Designing a two-helix minibinder against a bacterial fructose-specific PTS protein

The target surface considered here mixes greasy and charged ground. Helical residues Leu114, Leu117, Ser118, Ser121 and Leu124 lie near loop residues Ile59, Val63 and Ile65, forming a largely nonpolar area. Around it are charged and polar groups: Arg51, His67, Lys69, Arg94 and Arg125, with Asp61 and Asp93 supplying negative charge. The protein is the PTS system fructose-specific EIIABC component from Bacteria, part of a sugar uptake system; the sequence used may be a single domain of it.

Target sequence: MRISDVLKESCINNNLKGKTKRDVLYELAEDLKKAGLIGDIDKIVDTVLEREKLGSTGIGDGVAIPHGKLKDINSFLCAFGRSAEGVDFDAVDRKPVHIFFLLLAPYDSVSLHLKVLSRISKILRDPSFRKRILELTDSKEIYKLIIDEDTKI

The binder is a minibinder of 68 residues, built mainly from two helices. Candidates carry one or more swaps and are compared with the parent, the best design so far. Every structure here, and every verdict of better, worse or unchanged, is a computed estimate, not a laboratory measurement.

Starting binder: MSEEEEVDSMWMFAILIFNEIIEYIEENGNLSPEEREILRRMKRAMREIARIFIRRRERRREREERRQ

The two are predicted to dock like this:
Amino acid sequence: MRISDVLKESCINNNLKGKTKRDVLYELAEDLKKAGLIGDIDKIVDTVLEREKLGSTGIGDGVAIPHGKLKDINSFLCAFGRSAEGVDFDAVDRKPVHIFFLLLAPYDSVSLHLKVLSRISKILRDPSFRKRILELTDSKEIYKLIIDEDTKI
Amino acid sequence: MSEEEEVDSMWMFAILIFNEIIEYIEENGNLSPEEREILRRMKRAMREIARIFIRRRERRREREERRQ
Repeated sequence: MRISDVLKESCINNNLKGKTKRDVLYELAEDLKKAGLIGDIDKIVDTVLEREKLGSTGIGDGVAIPHGKLKDINSFLCAFGRSAEGVDFDAVDRKPVHIFFLLLAPYDSVSLHLKVLSRISKILRDPSFRKRILELTDSKEIYKLIIDEDTKI
Repeated sequence: MSEEEEVDSMWMFAILIFNEIIEYIEENGNLSPEEREILRRMKRAMREIARIFIRRRERRREREERRQ
């Protein structure tokens, strides 16, 4: 399963405005709703925040992979977001987070869930990718970069 | 990226994946209280390891700053 199987170009937000963990999760979920992929933003945000309480997905170096499981979806959903100013996301290195992948998984899909998380993690590990993501301004270019980097790993 | 930077980066991402595996086991494994406690200790140890590597990176940067 590749990132292109879960992430639509229409779900790329190149200018997140949220200042808190909840605000940025709301913006990411809102893009999924606008794409017709979810119905209840608050339920999604609450689900992801409950997972965050078990341990922040702000894994350092300005990146976070907030995620959660949903019973009422039968395919993976993904939204990408970028914050130029950075967000206090309780990251393990205590630094702001600028790059977000929100991932929503069907309830009984653990193997595929771990595979998609692993692919996202691998591209986010590359400092050149992180730098390039922050330099681009067009969502189409951001989408293409994400997909191209995923094919290289 | 230096070998130390690669190791530090690998641990930060490994904790995300490891915690997801543990959470799955806790939700689906029908575990005894003893088994759950072992998994809780494993999760704590992983977070402590991550913080060790973060501190190593911070100390390295501080030494480099003092030399300049």

The model gives no trustworthy placement of this starting binder on the target, so its contacts cannot be described, only its side chains.

The first candidate carries Arg47Met and Glu58Gln, both on the binder's second helix. The calculation neither favors nor disfavors it, and the parent stays. One swap removes a positive charge and the other a negative one. Without a dependable pose, nothing shows what either residue does at the interface.

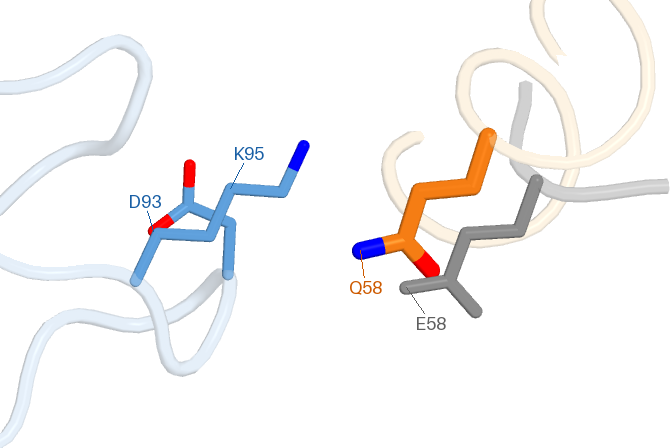
Close-up of Glu58Gln near target Asp93 and Lys95, with the old side chain gray, the new one orange and the target's residues blue. These views use one predicted model apiece and draw its polar contacts as dashes; the text counts only contacts that most of the models share.

Glu23Ala, on the first helix, trims a charged side chain to a methyl group. By the model, this candidate is as likely to bind as the parent, which is retained. The placement is still uncertain, so the contacts cannot say why losing the charge makes no difference.

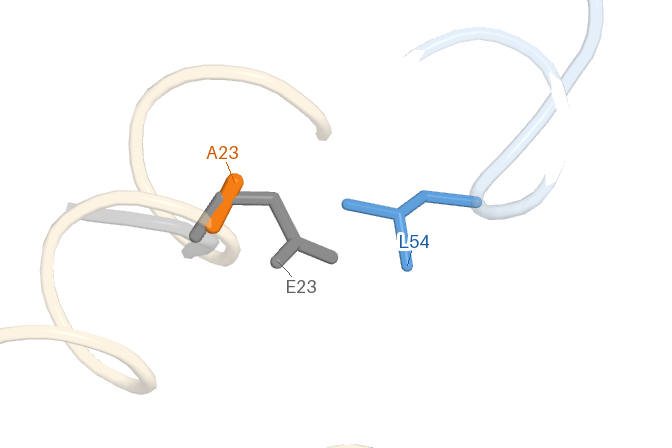
Close-up of Glu23Ala on the binder, with target Leu54 drawn.

Another candidate combines Met12Ala and Ile17Val on the first helix with Arg57Met on the second. It is expected to be a weaker binder, and the parent stays. Two nonpolar side chains shrink and one positive charge disappears; lost greasy bulk may be part of the cause, but the three swaps cannot be separated.

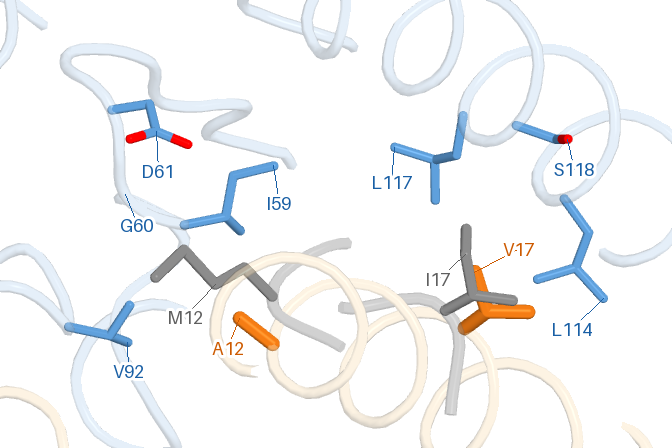
Close-up of Met12Ala and Ile17Val on the binder, facing target residues that include Ile59, Asp61, Leu114 and Leu117.

Ile17Leu comes with Arg47Gln. The pair is disfavored no more than it is favored by the calculation, so the parent is unchanged. Leucine matches isoleucine in size and greasiness, which may be why position 17 tolerates it; glutamine at 47 stays polar but gives up the charge.

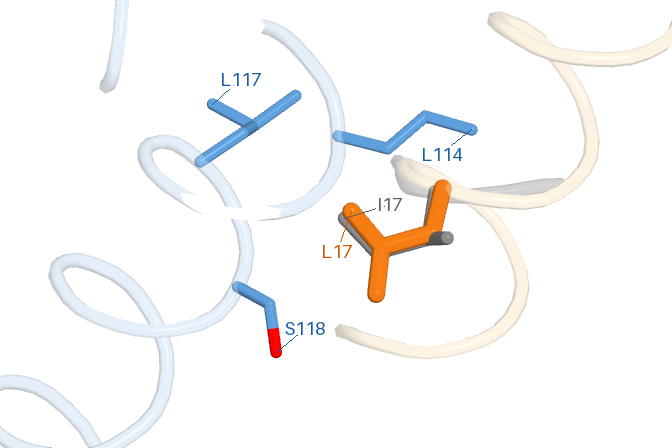
Close-up of Ile17Leu on the binder, with target Leu114, Leu117 and Ser118.

Glu20Gln and Glu27Met both remove negative charge from the first helix. The candidate is expected to bind about as well as the parent, which is kept. Glutamine keeps the size and polarity of glutamate, while methionine is nonpolar. No reliable contacts exist to explain the result.

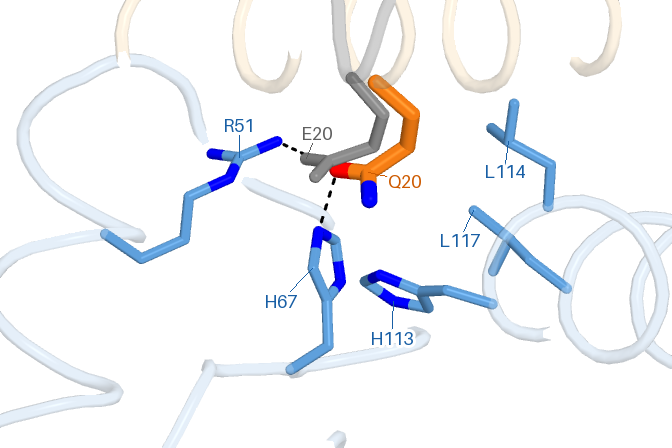
Close-up of Glu20Gln on the binder, near target Arg51, His67, His113, Leu114 and Leu117.

Glu20Asn, a shorter polar replacement, is joined by Ile54Arg on the second helix. This candidate is less likely to bind, by the model, and is dropped. Ile54Arg puts a charge where a greasy side chain was, a plausible reason for the loss, although Glu20Asn could contribute too.

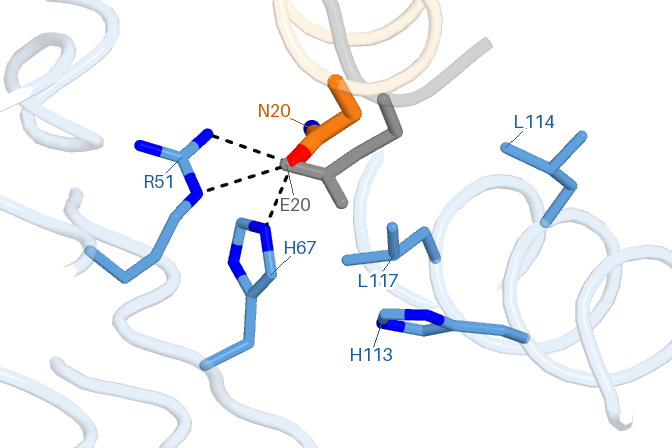
Close-up of Glu20Asn on the binder, near target Arg51, His67, His113, Leu114 and Leu117.

Glu23Asp and Tyr24Phe sit side by side on the first helix. The model sees no real difference in expected binding, and the parent remains. Both changes are modest: aspartate keeps the negative charge on a shorter side chain, and phenylalanine keeps the ring but loses the hydroxyl.

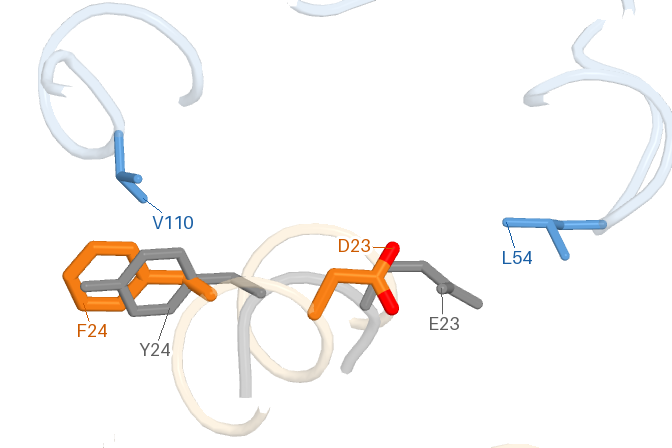
Close-up of Glu23Asp and Tyr24Phe on the binder, with target Leu54 and Val110.

Glu27Asp on the first helix is paired with Arg57Lys on the second. The calculation ranks this candidate level with the parent, which stays. Each swap preserves its charge, which may be why little changes, though the pose is too uncertain to show any partners.

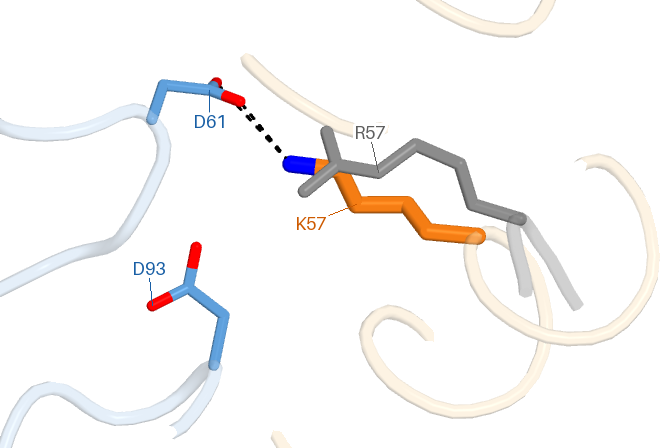
Close-up of Arg57Lys on the binder, near target Asp61 and Asp93.

Leu16Phe is a single swap in the middle of the first helix. It is favored by the calculation and becomes the new parent. Leu16 had no dependable contacts to report; Phe16 now packs against the target's Thr57, Ile59, Ile65 and His67. A larger, aromatic side chain probably covers this mostly nonpolar patch better than leucine.

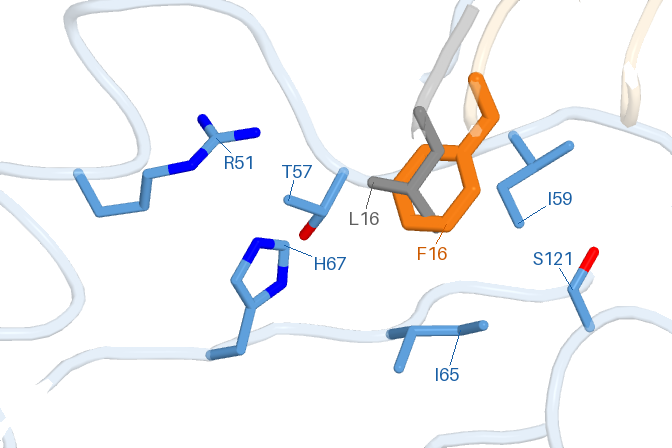
Close-up of Leu16Phe on the binder, with target residues including Thr57, Ile59, Ile65 and His67.

Asn19Phe, Glu23Gln and Arg51Gln arrive together, the first two on helix one and the third on helix two. The candidate is expected to be a stronger binder, and all three swaps are carried forward. Asn19 made no lasting contact, while Phe19 lightly touches target Arg51 and Leu54. Glu23 gives up a salt bridge with target Arg51, and Gln23 only grazes Leu54. Binder Arg51 sat close to target Arg94, positive beside positive; Gln51 instead hydrogen-bonds to the backbone of Val92. Binder Arg47, unchanged, gains a hydrogen bond to the backbone of Leu54. Relief of that repulsion may help, but no single swap can claim the gain.

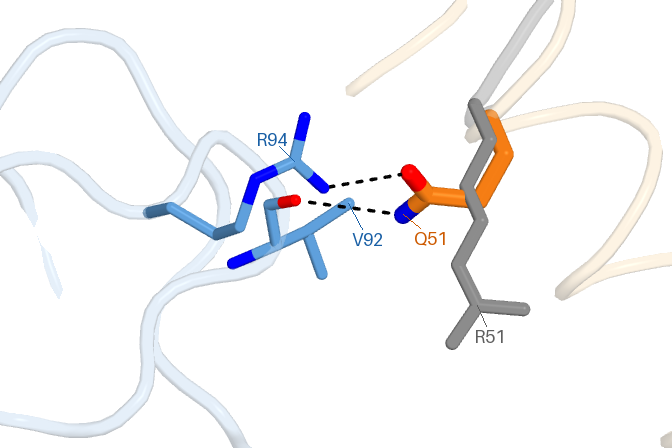
Close-up of Arg51Gln on the binder, near target Val92 and Arg94.

Ser9Trp, near the start of the first helix, comes with Phe19Val. This candidate is strongly disfavored by the calculation, and the parent holds. Ser9 hydrogen-bonds to target Asp61; Trp9 packs on Ile59, Asp61, Leu124 and Arg125 instead. Val19 loses the light contacts of Phe19. The whole pose shifts: binder Phe13 leaves Ile59, Val63 and Leu124 for Ser118, and new salt bridges from Glu6 to Arg125 and Arg57 to Asp93 do not make up for it. The bulk of tryptophan may be crowding out Phe13.

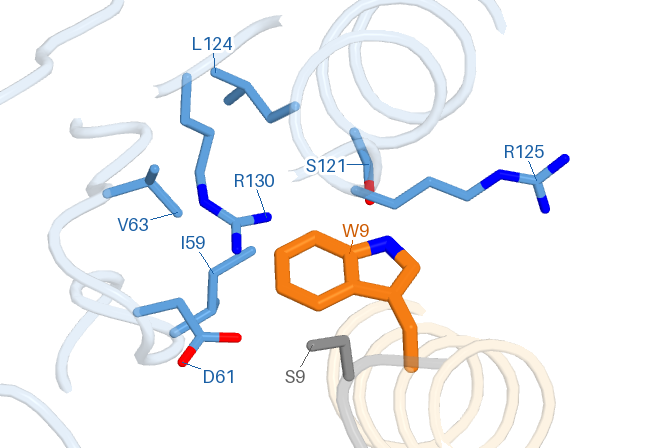
Close-up of Ser9Trp on the binder, with target residues including Ile59, Asp61, Leu124 and Arg125.

Ile17Met and Tyr24Phe both fall on the first helix. The pair is more likely to bind, by the model, and both swaps join the parent. Met17 packs on the same target residues as Ile17 did: Leu117, Ser118 and Ser121. Tyr24 packed on Val110 and Leu114; Phe24 keeps these and adds Ser111 and His113. Elsewhere, Glu20 loses its packing on His67, and binder Arg61 no longer sits close to like-charged Lys95. Shedding a hydroxyl may suit the greasy neighbors of position 24, but Tyr24Phe brought no gain alongside Glu23Asp, so the credit stays open.

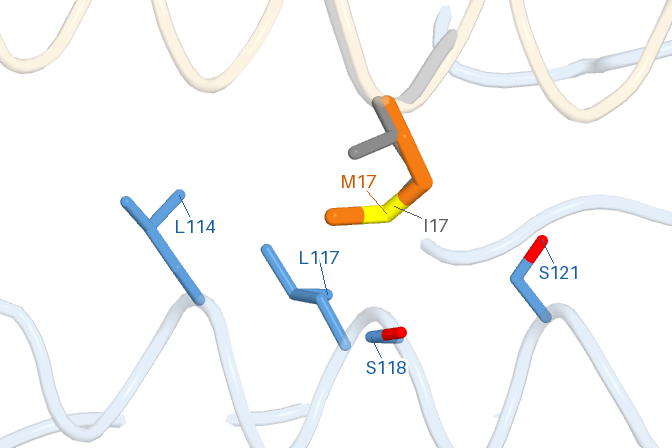
Close-up of Ile17Met on the binder, facing target Leu114, Leu117, Ser118 and Ser121.

Ile54Tyr, on the second helix, is tested alone. It is expected to be a weaker binder, so isoleucine stays. Ile54 packs on target Val92 and Asp93. Tyr54 keeps only Asp93, adding a hydrogen bond to its backbone, while Gln51 loses its bond to the backbone of Val92 and Arg61 returns close to Lys95. The larger, more polar side chain seems to fit this spot less well.

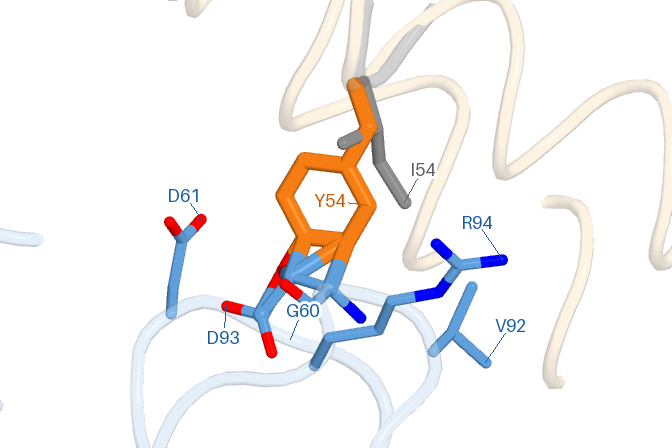
Close-up of Ile54Tyr on the binder, with target residues including Val92, Asp93 and Arg94.

Ser9Thr and Phe18Leu are both on the first helix. The calculation favors this candidate, and the two swaps are carried forward. Thr9 keeps serine's hydrogen bond to Asp61 and also packs on Arg125, plausibly through its extra methyl group. Position 18 has no steady target contact before or after. Phe19 now packs on target Arg51, and Glu20 again on His67. The contacts point toward Thr9, but do not prove its share.

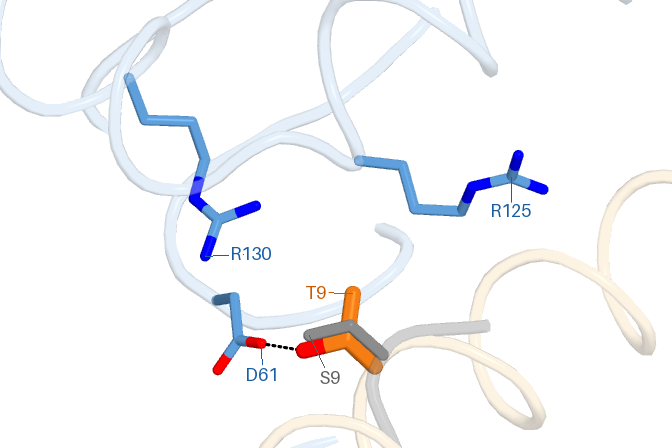
Close-up of Ser9Thr on the binder, near target Asp61, Arg125 and Arg130.

Phe13Trp and Glu27Tyr on the first helix come with Arg61Lys on the second. By the model this candidate is much less likely to bind, and the parent stays. Phe13 packs on Ile59, Val63, Ser121, Leu124 and Arg125; Trp13 keeps them all and adds Ile65. Glu27 trades its salt bridge with Lys69 for packing on Lys69 and Tyr107 and a hydrogen bond to Tyr107. Lys61 loses a faint contact with target Asp61. Meanwhile Thr9 loses both its contacts, with Asp61 and Arg125, and Met12 its packing on Asp61. Tryptophan's size may disturb these neighbors, though the swaps are not separated.

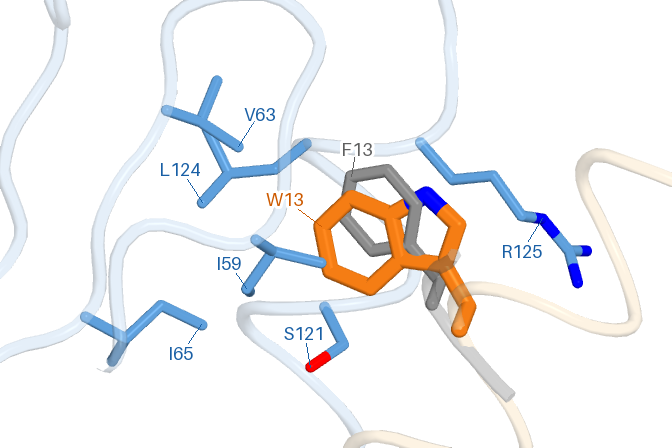
Close-up of Phe13Trp on the binder, with target residues including Ile59, Val63, Ile65 and Leu124.

Phe16Tyr adds one hydroxyl to the first helix. The candidate is disfavored by the calculation, and Phe16 remains. Tyr16 keeps the packing on Thr57, Ile59, Ile65 and His67, and gains hydrogen bonds to His67 and to the backbone of Ile65. Even so, the prediction falls; placing a polar group in a mostly greasy patch may cost more than these bonds return.

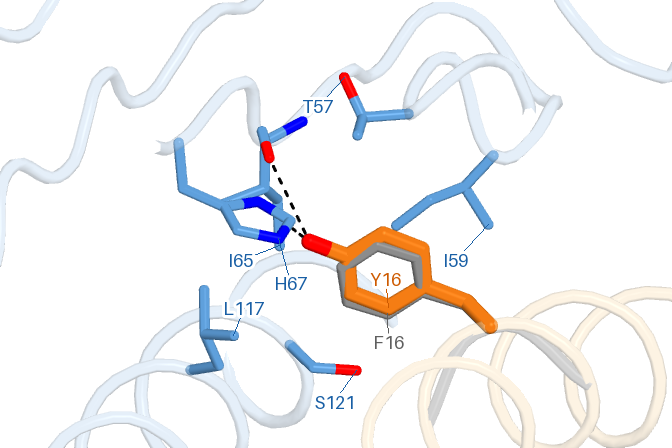
Close-up of Phe16Tyr on the binder, with target residues including Thr57, Ile59, Ile65 and His67.

Met1Gln changes the loop at the very start of the binder. The model expects no change in binding, and the parent keeps Met1. Met1 packs on target Pro127, a contact Gln1 does not make; Phe19 also loses its packing on target Arg51. These contacts seem to matter little to the prediction.

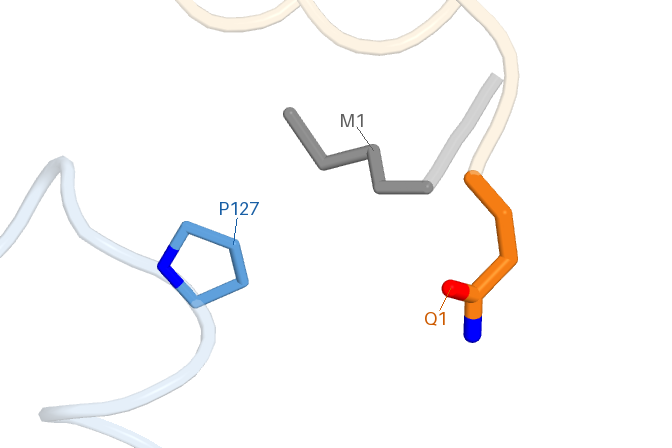
Close-up of Met1Gln on the binder, beside target Pro127.

The best design is therefore the parent that emerged with Ser9Thr and Phe18Leu. It also carries Leu16Phe, Ile17Met, Asn19Phe, Glu23Gln, Tyr24Phe and Arg51Gln. It is predicted to be a far stronger binder than the start, with a confidently modelled interface.

Final binder: MSEEEEVDTMWMFAIFMLFEIIQFIEENGNLSPEEREILRRMKRAMREIAQIFIRRRERRREREERRQ

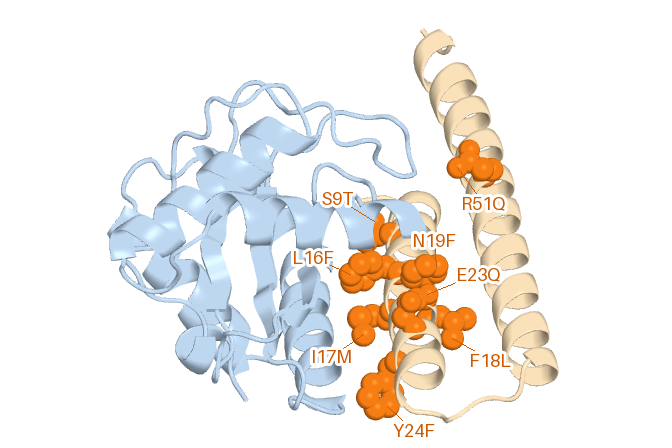
The whole final complex, with the target pale blue, the binder pale orange and the side chains that differ from the start shown as orange spheres.

What does this target want from a binder? The predictions favor a first helix with a greasy face. Position 16 gives the clearest lesson: phenylalanine beats both leucine and tyrosine, each tested alone, against Thr57, Ile59, Ile65 and His67. Phe13 covers Ile59, Val63 and Leu124, Met17 covers Leu117, and Phe24 covers Val110 and Leu114; the evidence at these three positions comes only from combined swaps. On the second helix, a compact greasy residue suits position 54 beside Val92 and Asp93, since tyrosine alone is worse and arginine appears in a weaker pair.

Around that core, polar and charged side chains should match their partners. In the final model, Thr9 hydrogen-bonds to Asp61, Glu20 pairs with target Arg51, Glu27 with Lys69, Arg57 with Asp61, and Glu58 with Arg94, where Gln51 also hydrogen-bonds. These pairings look sensible, but several early changes at such positions made no difference, so no single one is shown to be essential. The predictions advise against tryptophan at 9 or 13, with the caution that both came in combinations, and against assuming that an added hydrogen bond or more contact means stronger binding. A positive side chain facing Arg94 is also best avoided, though that too rests on a combined swap.